# Designing a minibinder against a bacterial terminase domain

The target is a bacterial protein annotated as containing a terminase ATPase subunit N-terminal domain.

Target sequence: MKKDKYYTIAENMYVEKFITVAEIARRIGVHERTIKRWKKDGDWSGKRKEFIEHFSLSKEDTFMQAKYMLQSFNVDLQNNHNIEPSRIYKFTNLLESVVRKEKEPMNIESFIRTIEKRTNIDKDIIDKIVDNLTDSD

Starting binder sequence: MKKIEKSDNLFNLLAQLVSSIHSGNKEKAYEAVKEIIEILNEEGVSDLDPDDKAKDLRGYFEDGDEDSIEEFMMILFFLIKKSVKNQ

The two are predicted to dock like this:
């Protein structure tokens, strides 16, 4: 009875509206345990992932992600924090996904300069990040 | 409240969140999440509870669930992009 009435609404709240299990439970008036069970049985996490993947990430969207990652590197450098290698690898993988079809050899500085041009990030910020990447070790 | 400053704050908050997640500054990450969601709610892009979403992120940290953290960041990016497009 409760599942027949509320399941599809609750699924949509989780999958497409990104609402938390706790908030769904409060809004529908169903125990949080029941929402957790529906989420597991219906694979709502997988459906949410598929919904997000249907957001076609244009080349411009990927450059915007790279912009935010570079700005976060600048925040770390301004606070005298090193940039962890795992974040550099994630950034490089993002760039490779954008330029994979380019037939030019990968050059991380060249890709960073491309992001500078496309996103208008301050040149001084880019220069500091490039220097940090080349002087690391 | 100036719209230009809200957009600048939203981008700065996203950068602070990314940095805080990777540096392990959990309290700064939770604060950034709450402020981002409050702005997105004001723009009509989302209808999320800021405290609930910060609690989600906290659970992912406690569990070491890097895949969920990555998904969490993609959701915020999608909502931010939607907010920028609506302006």
């Amino acid at each position: 009875m409760k599942k027949d009435k509320y399941y599809t609404i609750a699924e949509n709240m989780y999958v497409e509206k990104f609402i938390t299990v706790a908030e769904i439970a409060r809004r529908i008036g169903v125990h949080e345990r029941t929402i957790k069970r529906w989420k597991k049985d219906g694979d709502w996490s997988g459906k949410r992932k598929e919904f997000i993947e249907h957001f076609s990430l244009s080349k411009e969207d990927t450059f915007m992600q790279a912009k935010y990652m570079l700005q976060s590197f600048n925040v770390d450098l301004q606070n005298n924090h090193n940039i962890e290698p795992s974040r550099i690898y994630k950034f490089t993988n993002l760039l490779e996904s954008v330029v994979r079809k380019e037939k030019e050899p990968m050059n991380i500085e060249s890709f960073i300069r491309t992001i500078e041009k496309r996103t208008n990030i301050d040149k001084d910020i880019i220069d500091k990040i490039v220097d940090n990447l080349t002087d690391s070790d | 409240m100036k719209k230009i400053e809200k957009s600048d704050n939203l981008f700065n908050l996203l950068a602070q969140l990314v940095s805080s997640i990777h540096s392990g500054n959990k309290e700064k990450a939770y604060e950034a999440v709450k402020e981002i969601i409050e702005i997105l709610n004001e723009e009509g892009v989302s209808d999320l509870d800021p405290d609930d979403k910060a609690k989600d992120l906290r659970g992912y940290f406690e569990d070491g669930d890097e895949d969920s953290i990555e998904e969490f960041m993609m959701i915020l990016f999608f909502l931010i992009k939607k907010s920028v497009k609506n302006q």

All structures and binding changes here are a computer model's predictions, not measurements.

## 1. V18T

What happens when the binder's first helix takes V18T? Predicted binding is stronger, and this candidate becomes the running best. The starting design cannot be placed reliably on the target, whereas this one can, with T18 against the target's S72. Threonine is about valine's size but carries a hydroxyl, which may suit that polar neighbour.

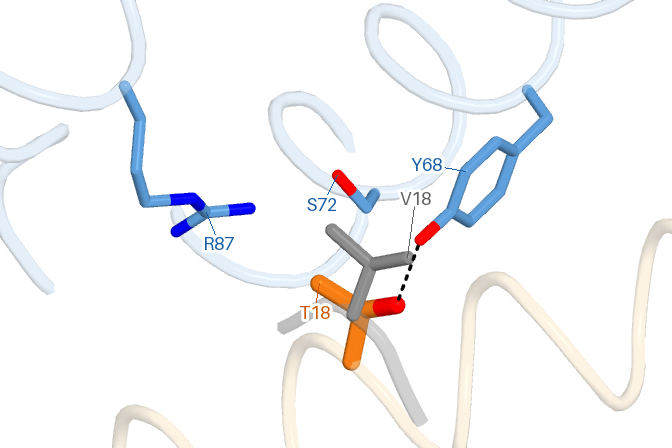
V18T near the target's Y68, S72 and R87, with the old side chain gray, the new orange and target residues blue. Here and below, any dashes link polar atoms that lie close in one sampled model; the description keeps to bonds found in a majority of the models.

## 2. S19W, S23L and I75M

How do S19W and S23L in helix 1 fare alongside I75M in helix 4? The predicted loss is large, so all are dropped. Beforehand, S19 touches the target's V75 and hydrogen-bonds to its D76, S23 grazes its H81, and the binder's I75 meets its F18, R48 and I52. Afterwards, the binder's placement is uncertain. Tryptophan may crowd a site suited to serine, but no substitution can be blamed individually.

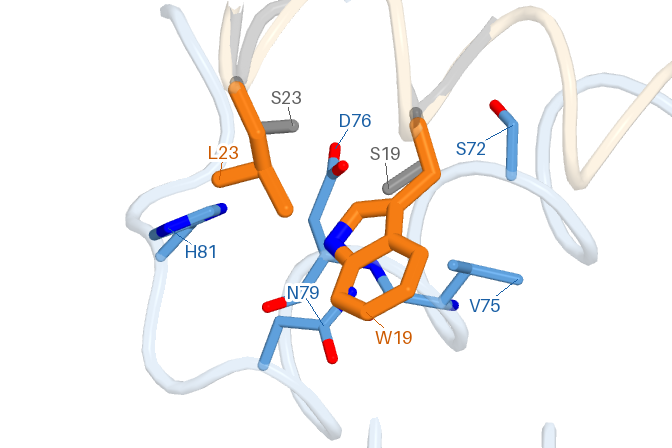
S19W and S23L, overlaid on the earlier pose, near the target's S72, V75, D76, N79 and H81.

## 3. L48V

Can a binder loop take L48V? The candidate is inferior by the score and is set aside. Leucine rests on the target's F18 and I19; with valine, no dependable complex emerges. The shorter side chain probably cannot reach this hydrophobic patch as well.

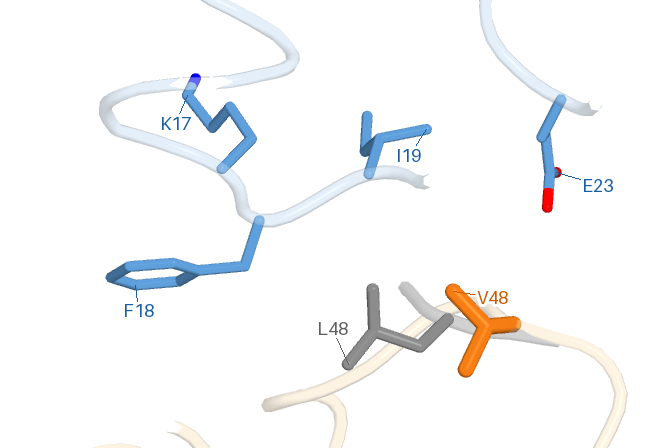
L48V beside the target's K17, F18, I19 and E23.

## 4. M73K

What does M73K do in helix 4? Predicted binding is essentially unchanged, and methionine stays. Neither side chain engages the target consistently, which may be why the added charge matters little.

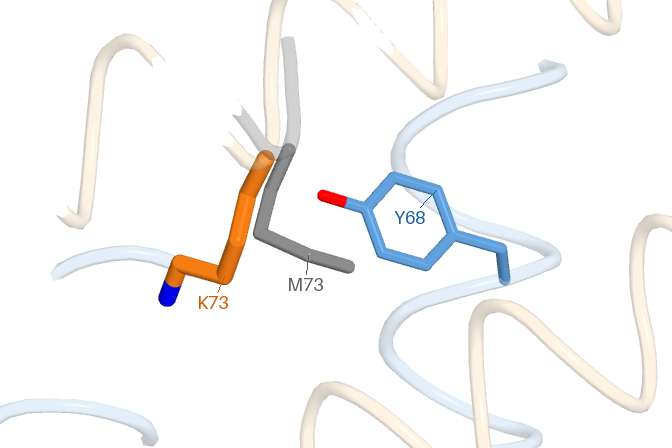
M73K near the target's Y68.

## 5. L14K

And L14K, in helix 1? It brings a predicted loss and is discarded. Leucine lies against the target's Y68, while the lysine candidate has no well-defined placement. A flexible, charged side chain is likely a poorer match for that aromatic ring.

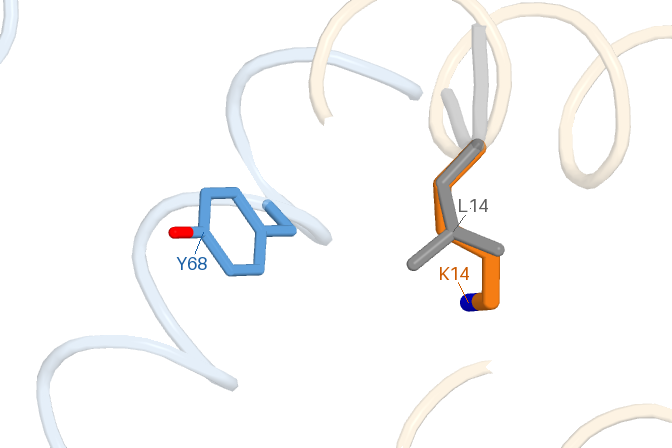
L14K beside the target's Y68.

## 6. L79F

How does helix 4 respond to L79F? Predicted binding weakens, so leucine remains. L79 contacts the target's F18, and with phenylalanine the docking becomes doubtful. Both residues are hydrophobic, which suggests that size or shape is the difficulty.

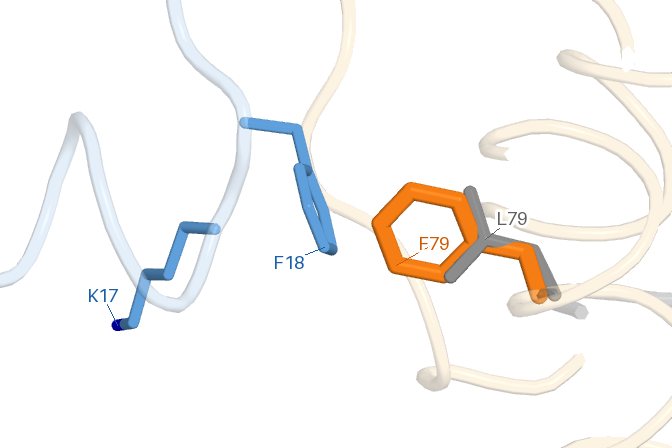
L79F beside the target's K17 and F18.

## 7. N12S, Q16E and I75V

What comes of N12S and Q16E in helix 1 with I75V in helix 4? Together they give a predicted gain and enter the running best. Position 12 still only brushes the target's Q71, while E16 now reaches the target's V75. The binder's smaller V75 keeps the target's F18 and R48 but loses I52.

Meanwhile, the binder's unchanged E71 gains hydrogen bonds to the target's Y14 and S45. Helix 4 may be settling differently, though credit belongs only to the group.

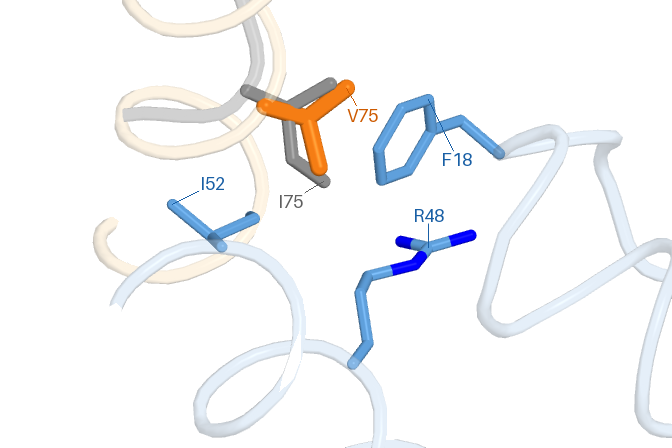
I75V beside the target's F18, R48 and I52.

## 8. L14F

What about L14F in helix 1? Predicted binding is much weaker, and the substitution is dropped. Leucine's contact with the target's Y68 gives way to an uncertain arrangement. Since both lysine and phenylalanine do worse, this site seems to need leucine's particular shape as well as its hydrophobicity.

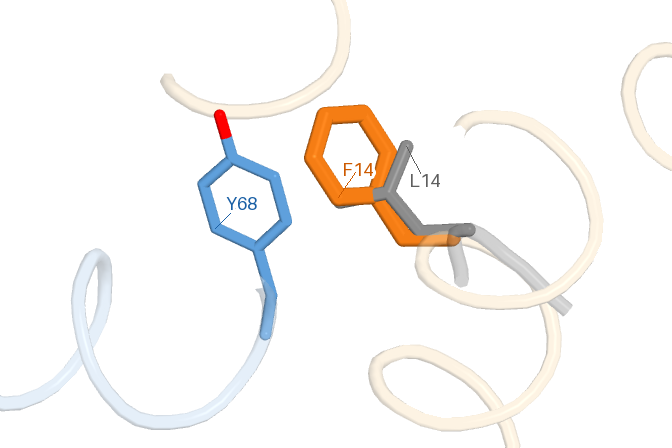
L14F beside the target's Y68.

## 9. E71R

What follows from E71R in helix 4? The candidate is far inferior by the score, so glutamate stays. E71 hydrogen-bonds to the target's Y14 and S45 and forms a salt bridge with its R48. With arginine, no convincing complex forms, plausibly because one positive charge would face another.

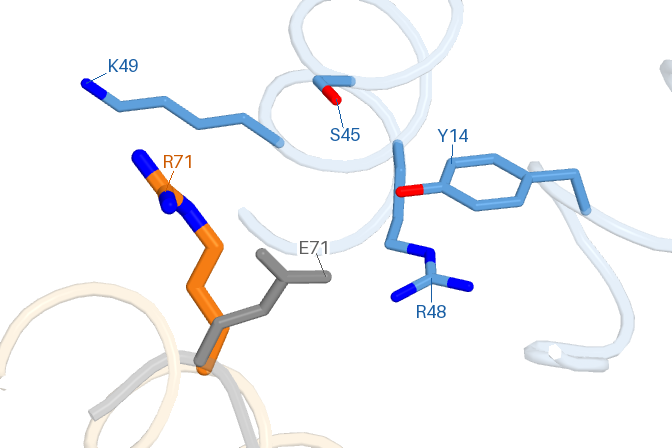
E71R among the target's Y14, S45, R48 and K49.

## 10. S12Y

Does S12Y in helix 1 matter? Predicted binding holds level, and serine is retained. Serine skims the target's Q71; tyrosine skims that residue and the target's V75. This position seems peripheral, with room for a ring but little to gain from one.

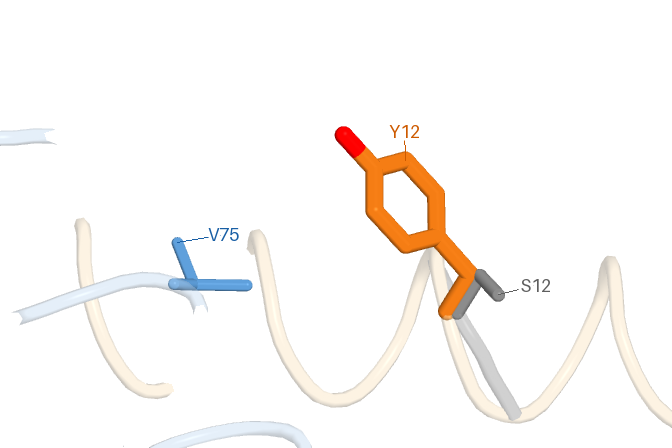
S12Y near the target's V75.

## 11. M74D

How does M74D fare in helix 4? The result is a predicted loss, and it is not kept. Methionine lies along the target's K49 and I52, whereas aspartate only grazes I52. Although a lysine is nearby, a long nonpolar side chain apparently serves better here than a short acid.

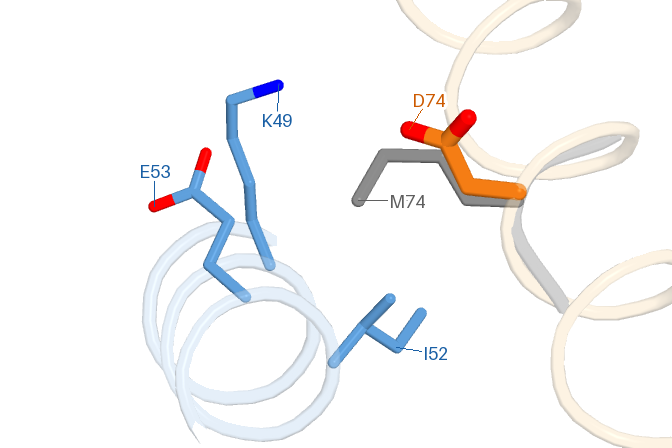
M74D near the target's K49, I52 and E53.

## 12. K53L

What does K53L do in helix 3? Predicted binding strengthens, giving a new running best. Lysine hydrogen-bonds to the backbone of the target's F18 and touches its T20, but sits near its positive R48. Leucine gives up the hydrogen bond and keeps the T20 contact, so relief from repulsion may outweigh the lost bond. Elsewhere, the binder's T18 gains a hydrogen bond to the target's Y68.

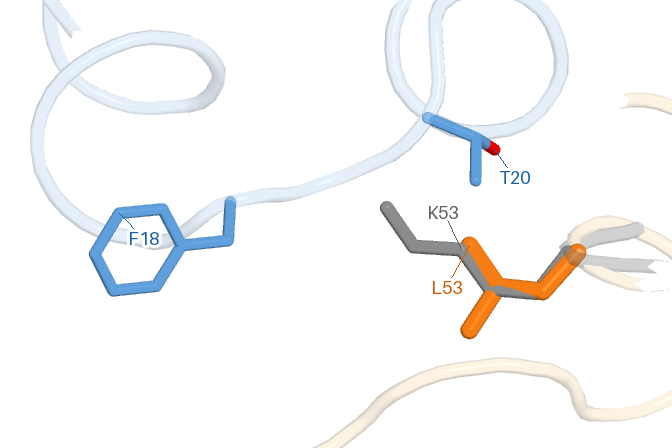
K53L beside the target's F18 and T20.

## 13. D8E

What changes with D8E in helix 1? Predicted binding hardly moves, and aspartate stays. Either acid forms a salt bridge with the target's K67, so the extra length seems unimportant.

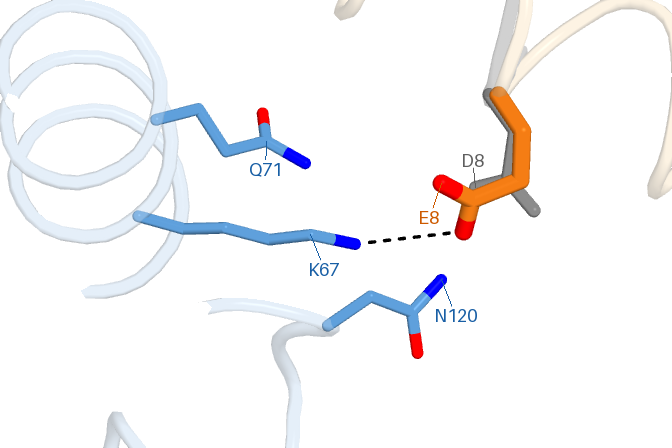
D8E near the target's K67, Q71 and N120.

## 14. Y60L and M73E

What happens with Y60L in helix 3 and M73E in helix 4? This candidate is superior by the score, and both are carried forward. Position 60 has no lasting target contact either way, and position 73 only brushes the target's Y68 before and after, so their own contacts do not explain the result.

The additions lie elsewhere: the binder's H22 hydrogen-bonds to the target's E84, its D56 meets the target's T20, and its E70 forms a salt bridge with the target's K90. The effect may be indirect and cannot be assigned to either substitution.

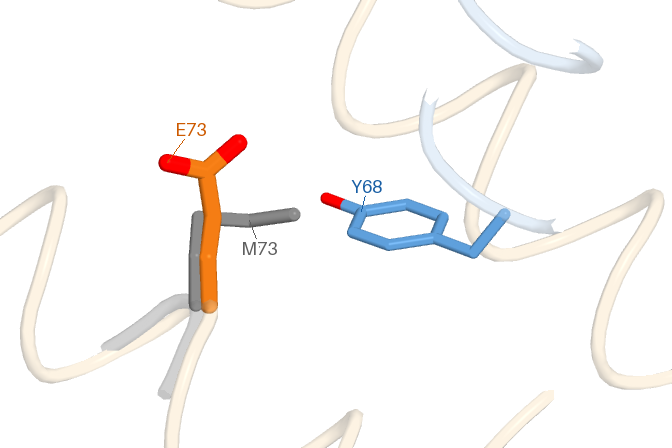
M73E near the target's Y68.

## 15. E71K

How about E71K in helix 4? The predicted loss is large, and glutamate remains. E71 has hydrogen bonds to the target's Y14 and S45, a salt bridge with R48 and a contact with K49; lysine leaves the docking unresolved. As with arginine, positive charge probably conflicts with this basic patch.

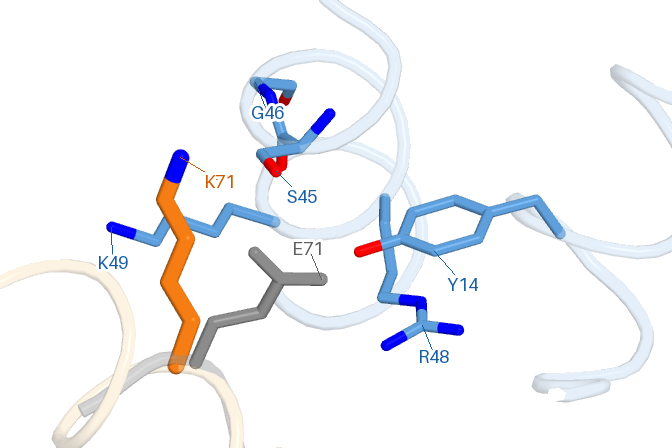
E71K, overlaid on the earlier pose, among the target's Y14, S45, G46, R48 and K49.

## 16. V45I

What does V45I do in a binder loop? Predicted binding is about the same, so valine is kept. Neither residue holds a contact with the target, leaving the extra carbon with no apparent role at the interface.

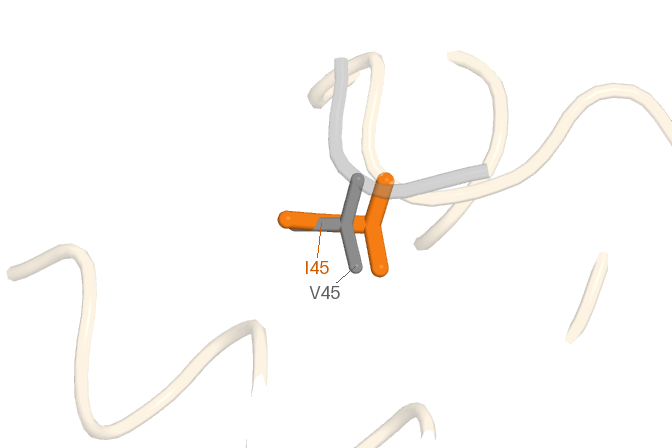
V45I, with no target residue close enough to draw.

## The final design and what the target wants

The best design overall is candidate 14, carrying N12S, Q16E, T18 from V18T, K53L, Y60L, M73E and I75V. Its predicted binding is far stronger than the start's, and its interface is modelled with confidence.

Final binder sequence: MKKIEKSDNLFSLLAELTSSIHSGNKEKAYEAVKEIIEILNEEGVSDLDPDDLAKDLRGLFEDGDEDSIEEFEMVLFFLIKKSVKNQ

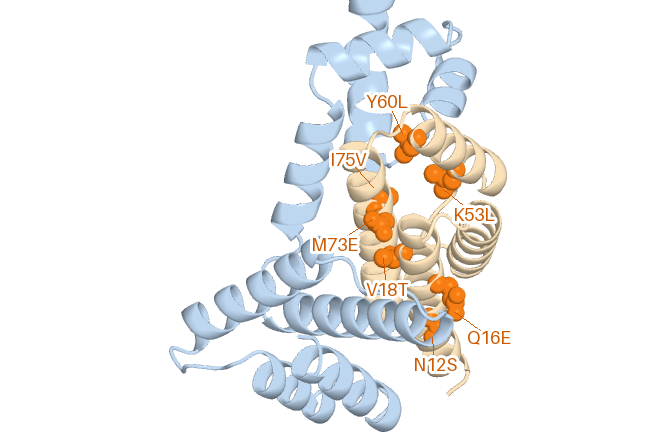
The final complex, with the target pale blue, the binder pale orange and side chains that differ from the start as orange spheres.

The predictions favor an interface carried mainly by the binder's helices 1 and 4. Helix 1 wants leucine at 14 against the target's Y68, and threonine at 18 beside Y68 and S72. Helix 4 wants glutamate at 71 for the target's Y14, S45 and R48, and a long nonpolar residue at 74 over K49 and I52. Binder leucines suit positions 48 and 79, by the target's I19 and F18 respectively, and position 53, by its T20.

Further modelled support comes from the binder's F77 and F78 on the target's Y68 and F18 patches, and from its K81 and K85 pairing with the target's D61, though none of these is varied. Either acid serves at binder position 8.

The predictions argue against positive charge near the target's R48, lysine at binder position 14, phenylalanine at 14 or 79, valine at 48 and aspartate at 74.